Antibody Fv variants against UPF0342 protein IV68_GL000114 from Weissella

Target sequence: MVNIFDNVNAVATDLRETPQFKNLAEALKQVRANEEANTLFTNFQKAQYALNQAIQSGQEPEEAQMKEWQTIASDMEKFDELKRLMESEQALNQLLTQINNTITQPISELYAQK

Starting Fv: VH: QVQLVQSGAEVKKPGSSVKVSCKASGGSFRAYSISWVRQAPGQGLEWMGWIRLLGGFTNYAQKFQGRVIITADESSNTAYMELNSLKSEDTAVYYCAKNYGLLGLFAYRYPPPPFNIWGQGTMVTVSS VL: DIVLTQTPLSLPVSLGDQASISCRSSQSLLLLNGDNSLHWYLQKPGQSPKLLIYKVSNRYSGVPDRFSGSGSGTDFTLKISRVEAEDLGVYFCSQITLNYPATFGAGTKLELK

Predicted starting complex, target first:
Amino acid sequence: MVNIFDNVNAVATDLRETPQFKNLAEALKQVRANEEANTLFTNFQKAQYALNQAIQSGQEPEEAQMKEWQTIASDMEKFDELKRLMESEQALNQLLTQINNTITQPISELYAQK
Amino acid sequence: QVQLVQSGAEVKKPGSSVKVSCKASGGSFRAYSISWVRQAPGQGLEWMGWIRLLGGFTNYAQKFQGRVIITADESSNTAYMELNSLKSEDTAVYYCAKNYGLLGLFAYRYPPPPFNIWGQGTMVTVSS
Amino acid sequence: DIVLTQTPLSLPVSLGDQASISCRSSQSLLLLNGDNSLHWYLQKPGQSPKLLIYKVSNRYSGVPDRFSGSGSGTDFTLKISRVEAEDLGVYFCSQITLNYPATFGAGTKLELK
């Protein structure tokens, strides 16, 4: 009987050694070391969470919420730390997408059999 | 009142390229993800790829990887889809559609929302 | 890629009939937060698709209550309790999860007998 979670735990362990994970860890460290950048990042996360609550309820966000988000996003561009953080998050997202595609490929092949 | 207005119909020869535009009016363009979805005559919908305006991140369907380029110009609130090496099978109506793009690891916690606003479509005909 | 399989592909009806459309996903669409990321669109003849139902069972703004959605995981159903002329067209299920390519079912054409 195959225990899939032994391999899943091994993937999680290996993830910590990838350049994508290490770059994200370093980017977060640099953001936290700059109080102004860290405060702006925290505010961005709050604004994005609020936007998501409106969106998930099937509503268009209020204009004021959108303007607040846009102002914070523009201010984030002033900090190299936050640009690197966004790039690192995208790179990790691409890695996770590749892992998921590999894991789910056998299922997709079943539906492709005609 | 967000609207997406696309460029006009095009007739192309095999082997050429097409670039379709999608202009957003209203709203906060930078908060959007713009997807391109095509529909061949009498066929279903086929997602081609998207761009998340904040950060300029793109993702392409494997079928179109290497042939499609999705870009945006924030100063004009316009997204573009360029499809290269056109074949007769690429004859379709091309739609742009928006949802809101969430960044970072937030996307693993919440799904992207559905496409709530669609452009009117752009017919691209590829014929000899 | 997540494959969505719709049945039937053509659904002839008379006005006033009930209609039921199935969508089956090659992978579970159930997220850790309990939501399923399955959506329904209606494309009327000559028009772009329009959002009908989001997250399985939530009607989008302006959608009549004769439309209902149900299901979880891999099996989903759209029901129309009493078909009206304005409901004719092609229905698509769709998913967007975990930054996968968005995918659509092949469509179900709801048409008069």

The site was mostly helical. Heavy-chain CDR-H1 lay against target Met66, Trp69, Gln70 and Glu77, and CDR-H2 against a patch including Phe44 and Met86. CDR-H3 reached the helix carrying Gln48 to Gln56 and the following loop, which the light chain also touched. Numbering is sequential along each chain, and residues without a chain label belong to the target. All structures and effects of changes were computed, not measured.

1. Heavy-chain S28L with light-chain Y100K left predicted binding about the same as at the start. The CDR-H1 leucine still lay against Met66 but traded a hydrogen bond to Gln70 for packing. The CDR-L3 lysine bonded to Asn101, where tyrosine had made no steady contact. Neither change was kept.

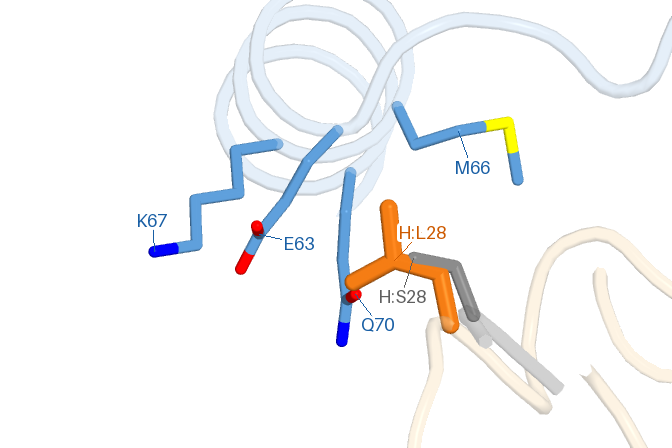
Heavy-chain S28L near Glu63, Met66, Lys67 and Gln70, with the old side chain gray, the new one orange and target residues blue. The close-ups each come from a single predicted structure, whose polar contacts are dashed; some don't hold up in repeat predictions, and the text doesn't count them.

2. Heavy-chain G104P, in CDR-H3, was expected neither to help nor to hurt. Proline, like glycine, only grazed Glu89. Neighboring heavy-chain Leu105 and Phe106 gained packing while heavy-chain Tyr108 lost Leu96, perhaps an even trade.

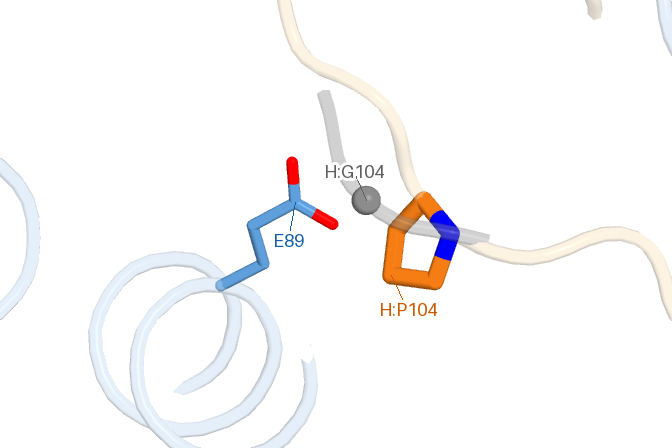
Heavy-chain G104P beside Glu89.

3. With heavy-chain R30K, predicted binding was stronger, and this variant became the current lead. Lysine preserved arginine's salt bridge to Glu77 and packing on Trp69, and added Ala73 and Ser74. Its slimmer tip may have fitted closer to the helix while supplying the same charge.

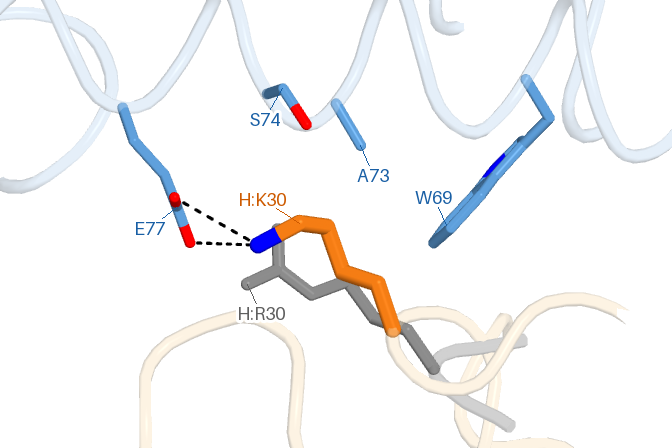
Heavy-chain R30K with Trp69, Ala73, Ser74 and Glu77.

4. Heavy-chain Y100W and Y108W, both in CDR-H3, were together expected to hurt. Heavy-chain Tyr100 had packed on Ile55, Glu60, Pro61 and Met66 and hydrogen-bonded to Glu60. Tryptophan, bulkier and without the hydroxyl, packed only on Ile55 and Gly58. The second tryptophan lost Leu96, so either change could have been responsible.

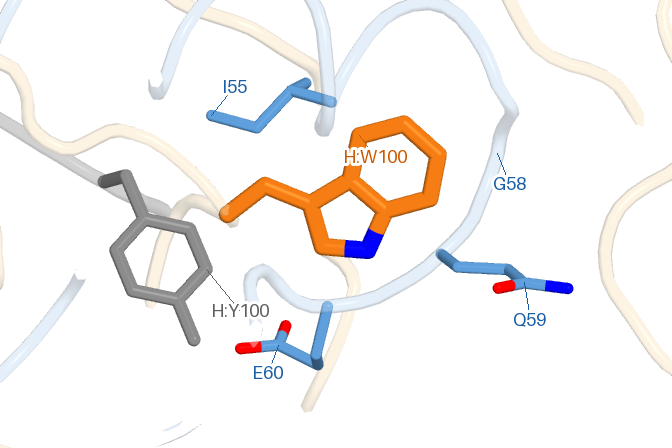
Heavy-chain Y100W near Ile55, Gly58, Gln59 and Glu60, with the old binder laid onto the new pose.

5. Predicted binding held steady with heavy-chain L103F and light-chain L98G. The CDR-H3 phenylalanine packed on Met86 and made a backbone hydrogen bond to Gln48, contacts leucine had made in the starting design but not in the current lead. The CDR-L3 glycine gave up only a glancing contact with Asn93.

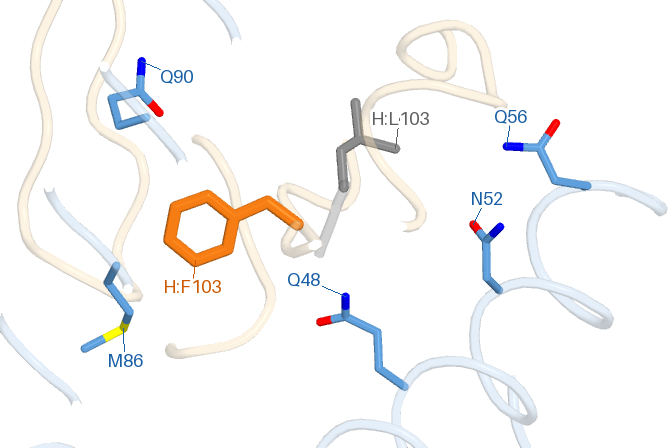
Heavy-chain L103F among Gln48, Asn52, Gln56, Met86 and Gln90.

6. Heavy-chain P111F made no real difference to predicted binding. This CDR-H3 position lost its backbone hydrogen bond to Gln56, and the new ring found little to touch. Added light-chain packing on Ser57 and Gly58 may have compensated.

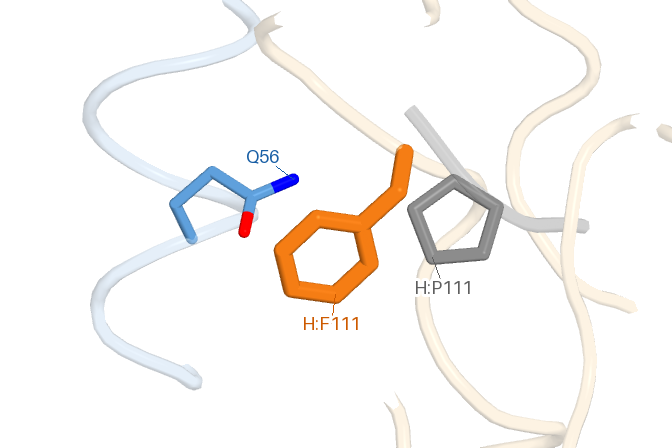
Heavy-chain P111F beside Gln56.

7. Combining heavy-chain Y100A and Y110F made predicted binding much weaker. Alanine only brushed Ile55, giving up the tyrosine's broad packing and its bond to Glu60. Phenylalanine lost Asn52, and heavy-chain Pro113 came away from Ile55. The larger loss of contact pointed to heavy-chain position 100, though neither change was tested alone.

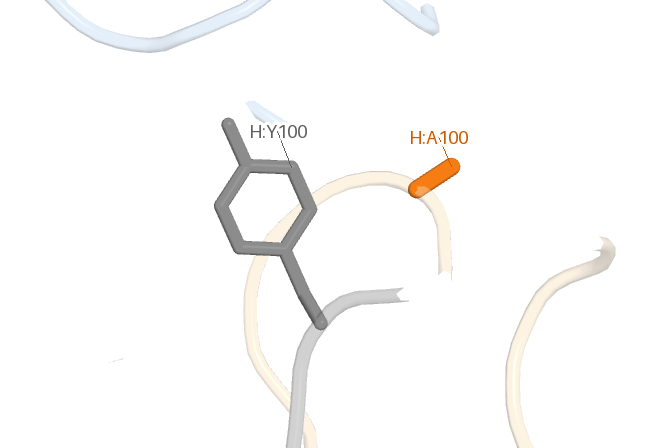
Heavy-chain Y100A, with the old binder laid onto the new pose and no target residue close enough to draw.

8. Heavy-chain F57N paired with light-chain K55Q was expected to hurt. The CDR-H2 phenylalanine had covered Met86, Glu87 and Gln90, whereas asparagine reached only Gln90, adding a hydrogen bond there. The CDR-L2 glutamine retained the bond to Gln56, so lost aromatic packing seemed the likelier cause.

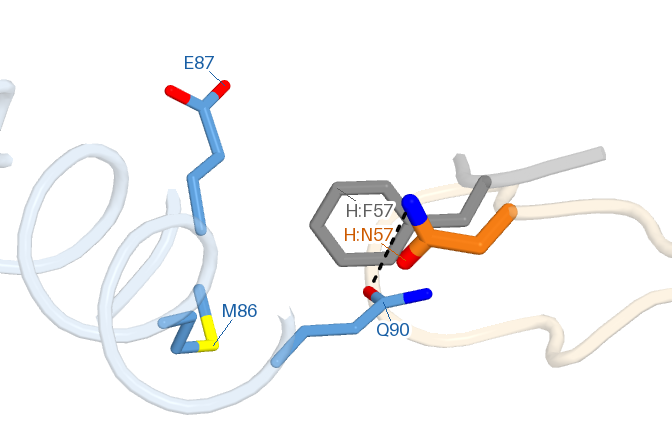
Heavy-chain F57N with Met86, Glu87 and Gln90.

9. Predicted binding weakened with heavy-chain K30Y. Tyrosine packed along Gln70, Ala73, Ser74 and Glu77, but lost Trp69 and replaced the salt bridge to Glu77 with a hydrogen bond. Since arginine and lysine had both paired with that glutamate, positive charge probably mattered more than ring surface here.

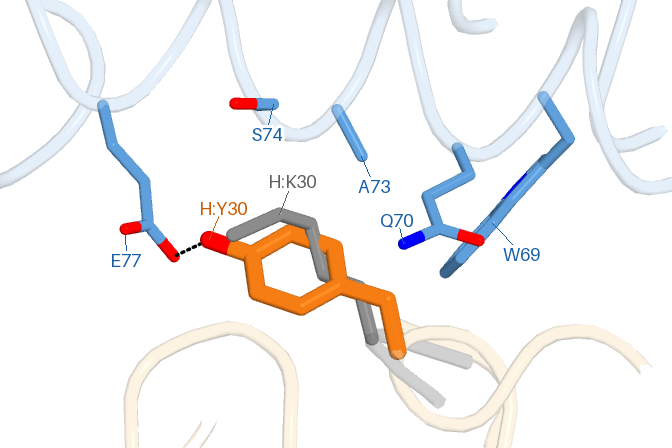
Heavy-chain K30Y against Trp69, Gln70, Ala73, Ser74 and Glu77.

10. Heavy-chain F29W and F57G together gave weaker predicted binding. The CDR-H1 tryptophan only grazed Gln70, from a position that had lacked steady contact. Glycine surrendered the packing on Met86, Glu87 and Gln90, although heavy-chain Thr58 gained a backbone bond to Gln90. As in variant 8, a polar contact apparently could not replace the ring, but a second change again complicated the reading.

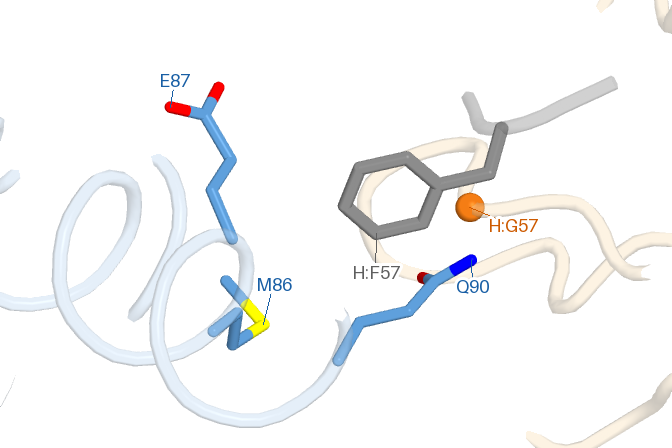
Heavy-chain F57G near Met86, Glu87 and Gln90.

11. For heavy-chain Y110L, predicted binding was essentially unchanged. Leucine packed on Asn52 as tyrosine had, so neither ring nor hydroxyl seemed necessary. This strengthened the suspicion that heavy-chain Y100A had driven the decline in variant 7.

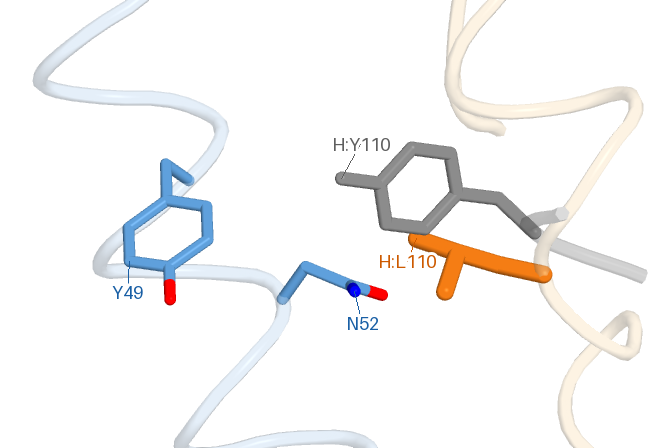
Heavy-chain Y110L beside Tyr49 and Asn52.

12. Heavy-chain L54P with A107G was expected to hurt badly. The CDR-H2 leucine had packed on hydrophobic Phe44, Trp69 and Met86. Proline held Trp69 and touched Ala73 but lost the other two, while heavy-chain Lys30 slipped off Trp69 and Ala73. Both alanine and glycine in CDR-H3 only skimmed Asn93. Proline's shorter reach and constrained backbone were plausible causes, though glycine could also have loosened its loop.

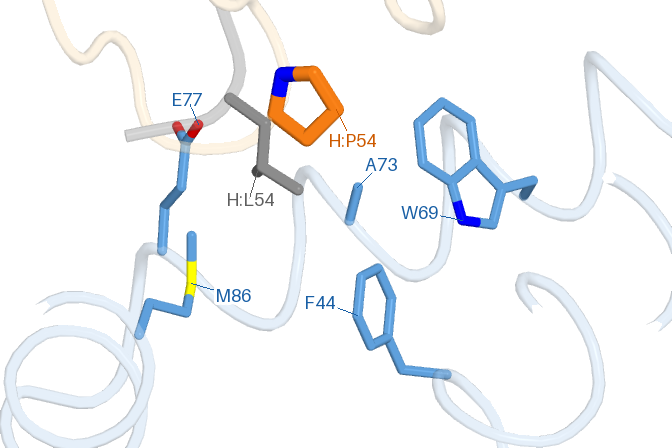
Heavy-chain L54P with Phe44, Trp69, Ala73, Glu77 and Met86.

13. Heavy-chain G104F and Y108L left predicted binding level with the current lead. Phenylalanine reached Phe41, Leu85 and Glu89, where glycine had made little contact, and leucine maintained the packing on Leu96. The contacts did not explain why the added packing brought no gain.

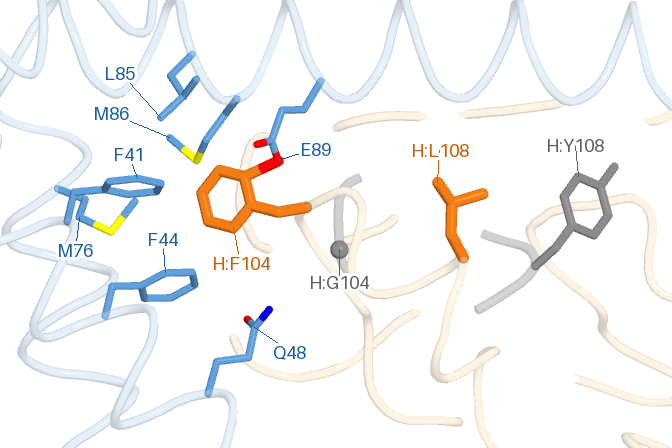
Heavy-chain G104F and Y108L with Phe41, Phe44, Gln48, Met76, Leu85, Met86 and Glu89.

14. Heavy-chain S28Y with G55F was expected to help, and both joined heavy-chain R30K in the current lead. Tyrosine lost serine's bond to Gln70 but bonded to Glu63 and lay along Glu63, Met66, Lys67 and Gln70. In CDR-H2, glycine had hardly reached Glu77. Phenylalanine packed on Met76, Glu77, Leu82, Lys83 and Met86, with a backbone bond to Glu77. Both rings plausibly covered underused surface, but their contributions were not separated.

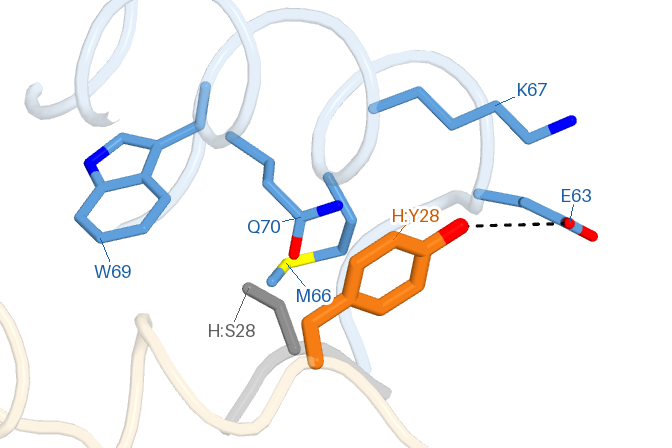
Heavy-chain S28Y with Glu63, Met66, Lys67, Trp69 and Gln70.

15. Predicted binding was weaker with heavy-chain K30F and L54F. The first phenylalanine packed more widely than lysine but lost the Glu77 salt bridge, echoing variant 9. The second retained leucine's contacts and added Met76. Lost charge was a likely cause, though crowding could have contributed, since heavy-chain Tyr28, Phe57 and Leu102 each lost a contact.

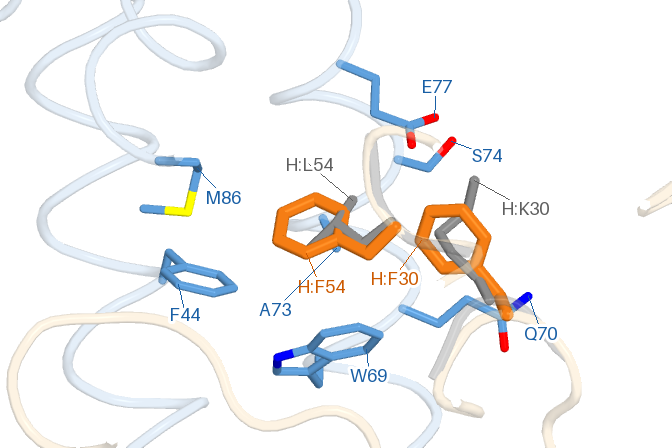
Heavy-chain K30F and L54F with Phe44, Trp69, Gln70, Ala73, Ser74, Glu77 and Met86.

The best design was variant 14, carrying heavy-chain S28Y, R30K and G55F. Its predicted binding was much stronger than that of the start, and its interface was modelled with moderate confidence.

Final Fv: VH: QVQLVQSGAEVKKPGSSVKVSCKASGGYFKAYSISWVRQAPGQGLEWMGWIRLLFGFTNYAQKFQGRVIITADESSNTAYMELNSLKSEDTAVYYCAKNYGLLGLFAYRYPPPPFNIWGQGTMVTVSS VL: DIVLTQTPLSLPVSLGDQASISCRSSQSLLLLNGDNSLHWYLQKPGQSPKLLIYKVSNRYSGVPDRFSGSGSGTDFTLKISRVEAEDLGVYFCSQITLNYPATFGAGTKLELK

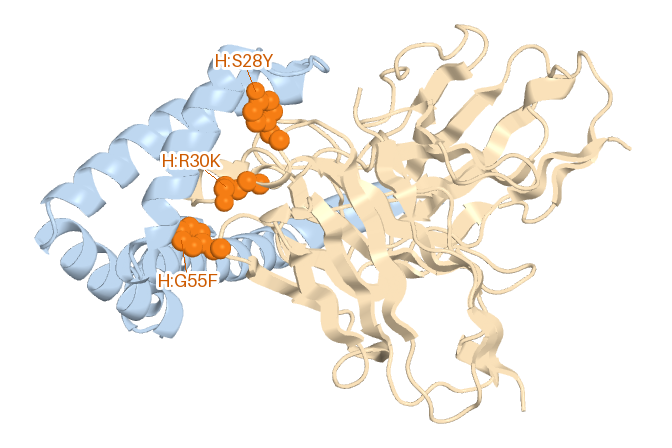
The final complex, with the target pale blue, the binder pale orange and side chains differing from the start as orange spheres.

The predictions favored a positive charge facing Glu77, best supplied by heavy-chain Lys30. Around it they favored hydrophobic coverage: heavy-chain Leu54 on Phe44 and Trp69, heavy-chain Phe57 on Met86, and, as a pair, heavy-chain Tyr28 along Glu63 to Gln70 and heavy-chain Phe55 among Met76, Leu82 and Met86. In CDR-H3 they favored heavy-chain Tyr100, packing on Ile55, Pro61 and Met66 while bonding to Glu60. Heavy-chain positions 103, 104, 110 and 111 tolerated some substitutions without benefit. The choices to avoid, mostly judged from paired changes, were in the heavy chain: an uncharged ring at 30, proline at 54, a small or polar residue at 57, and alanine or tryptophan at 100.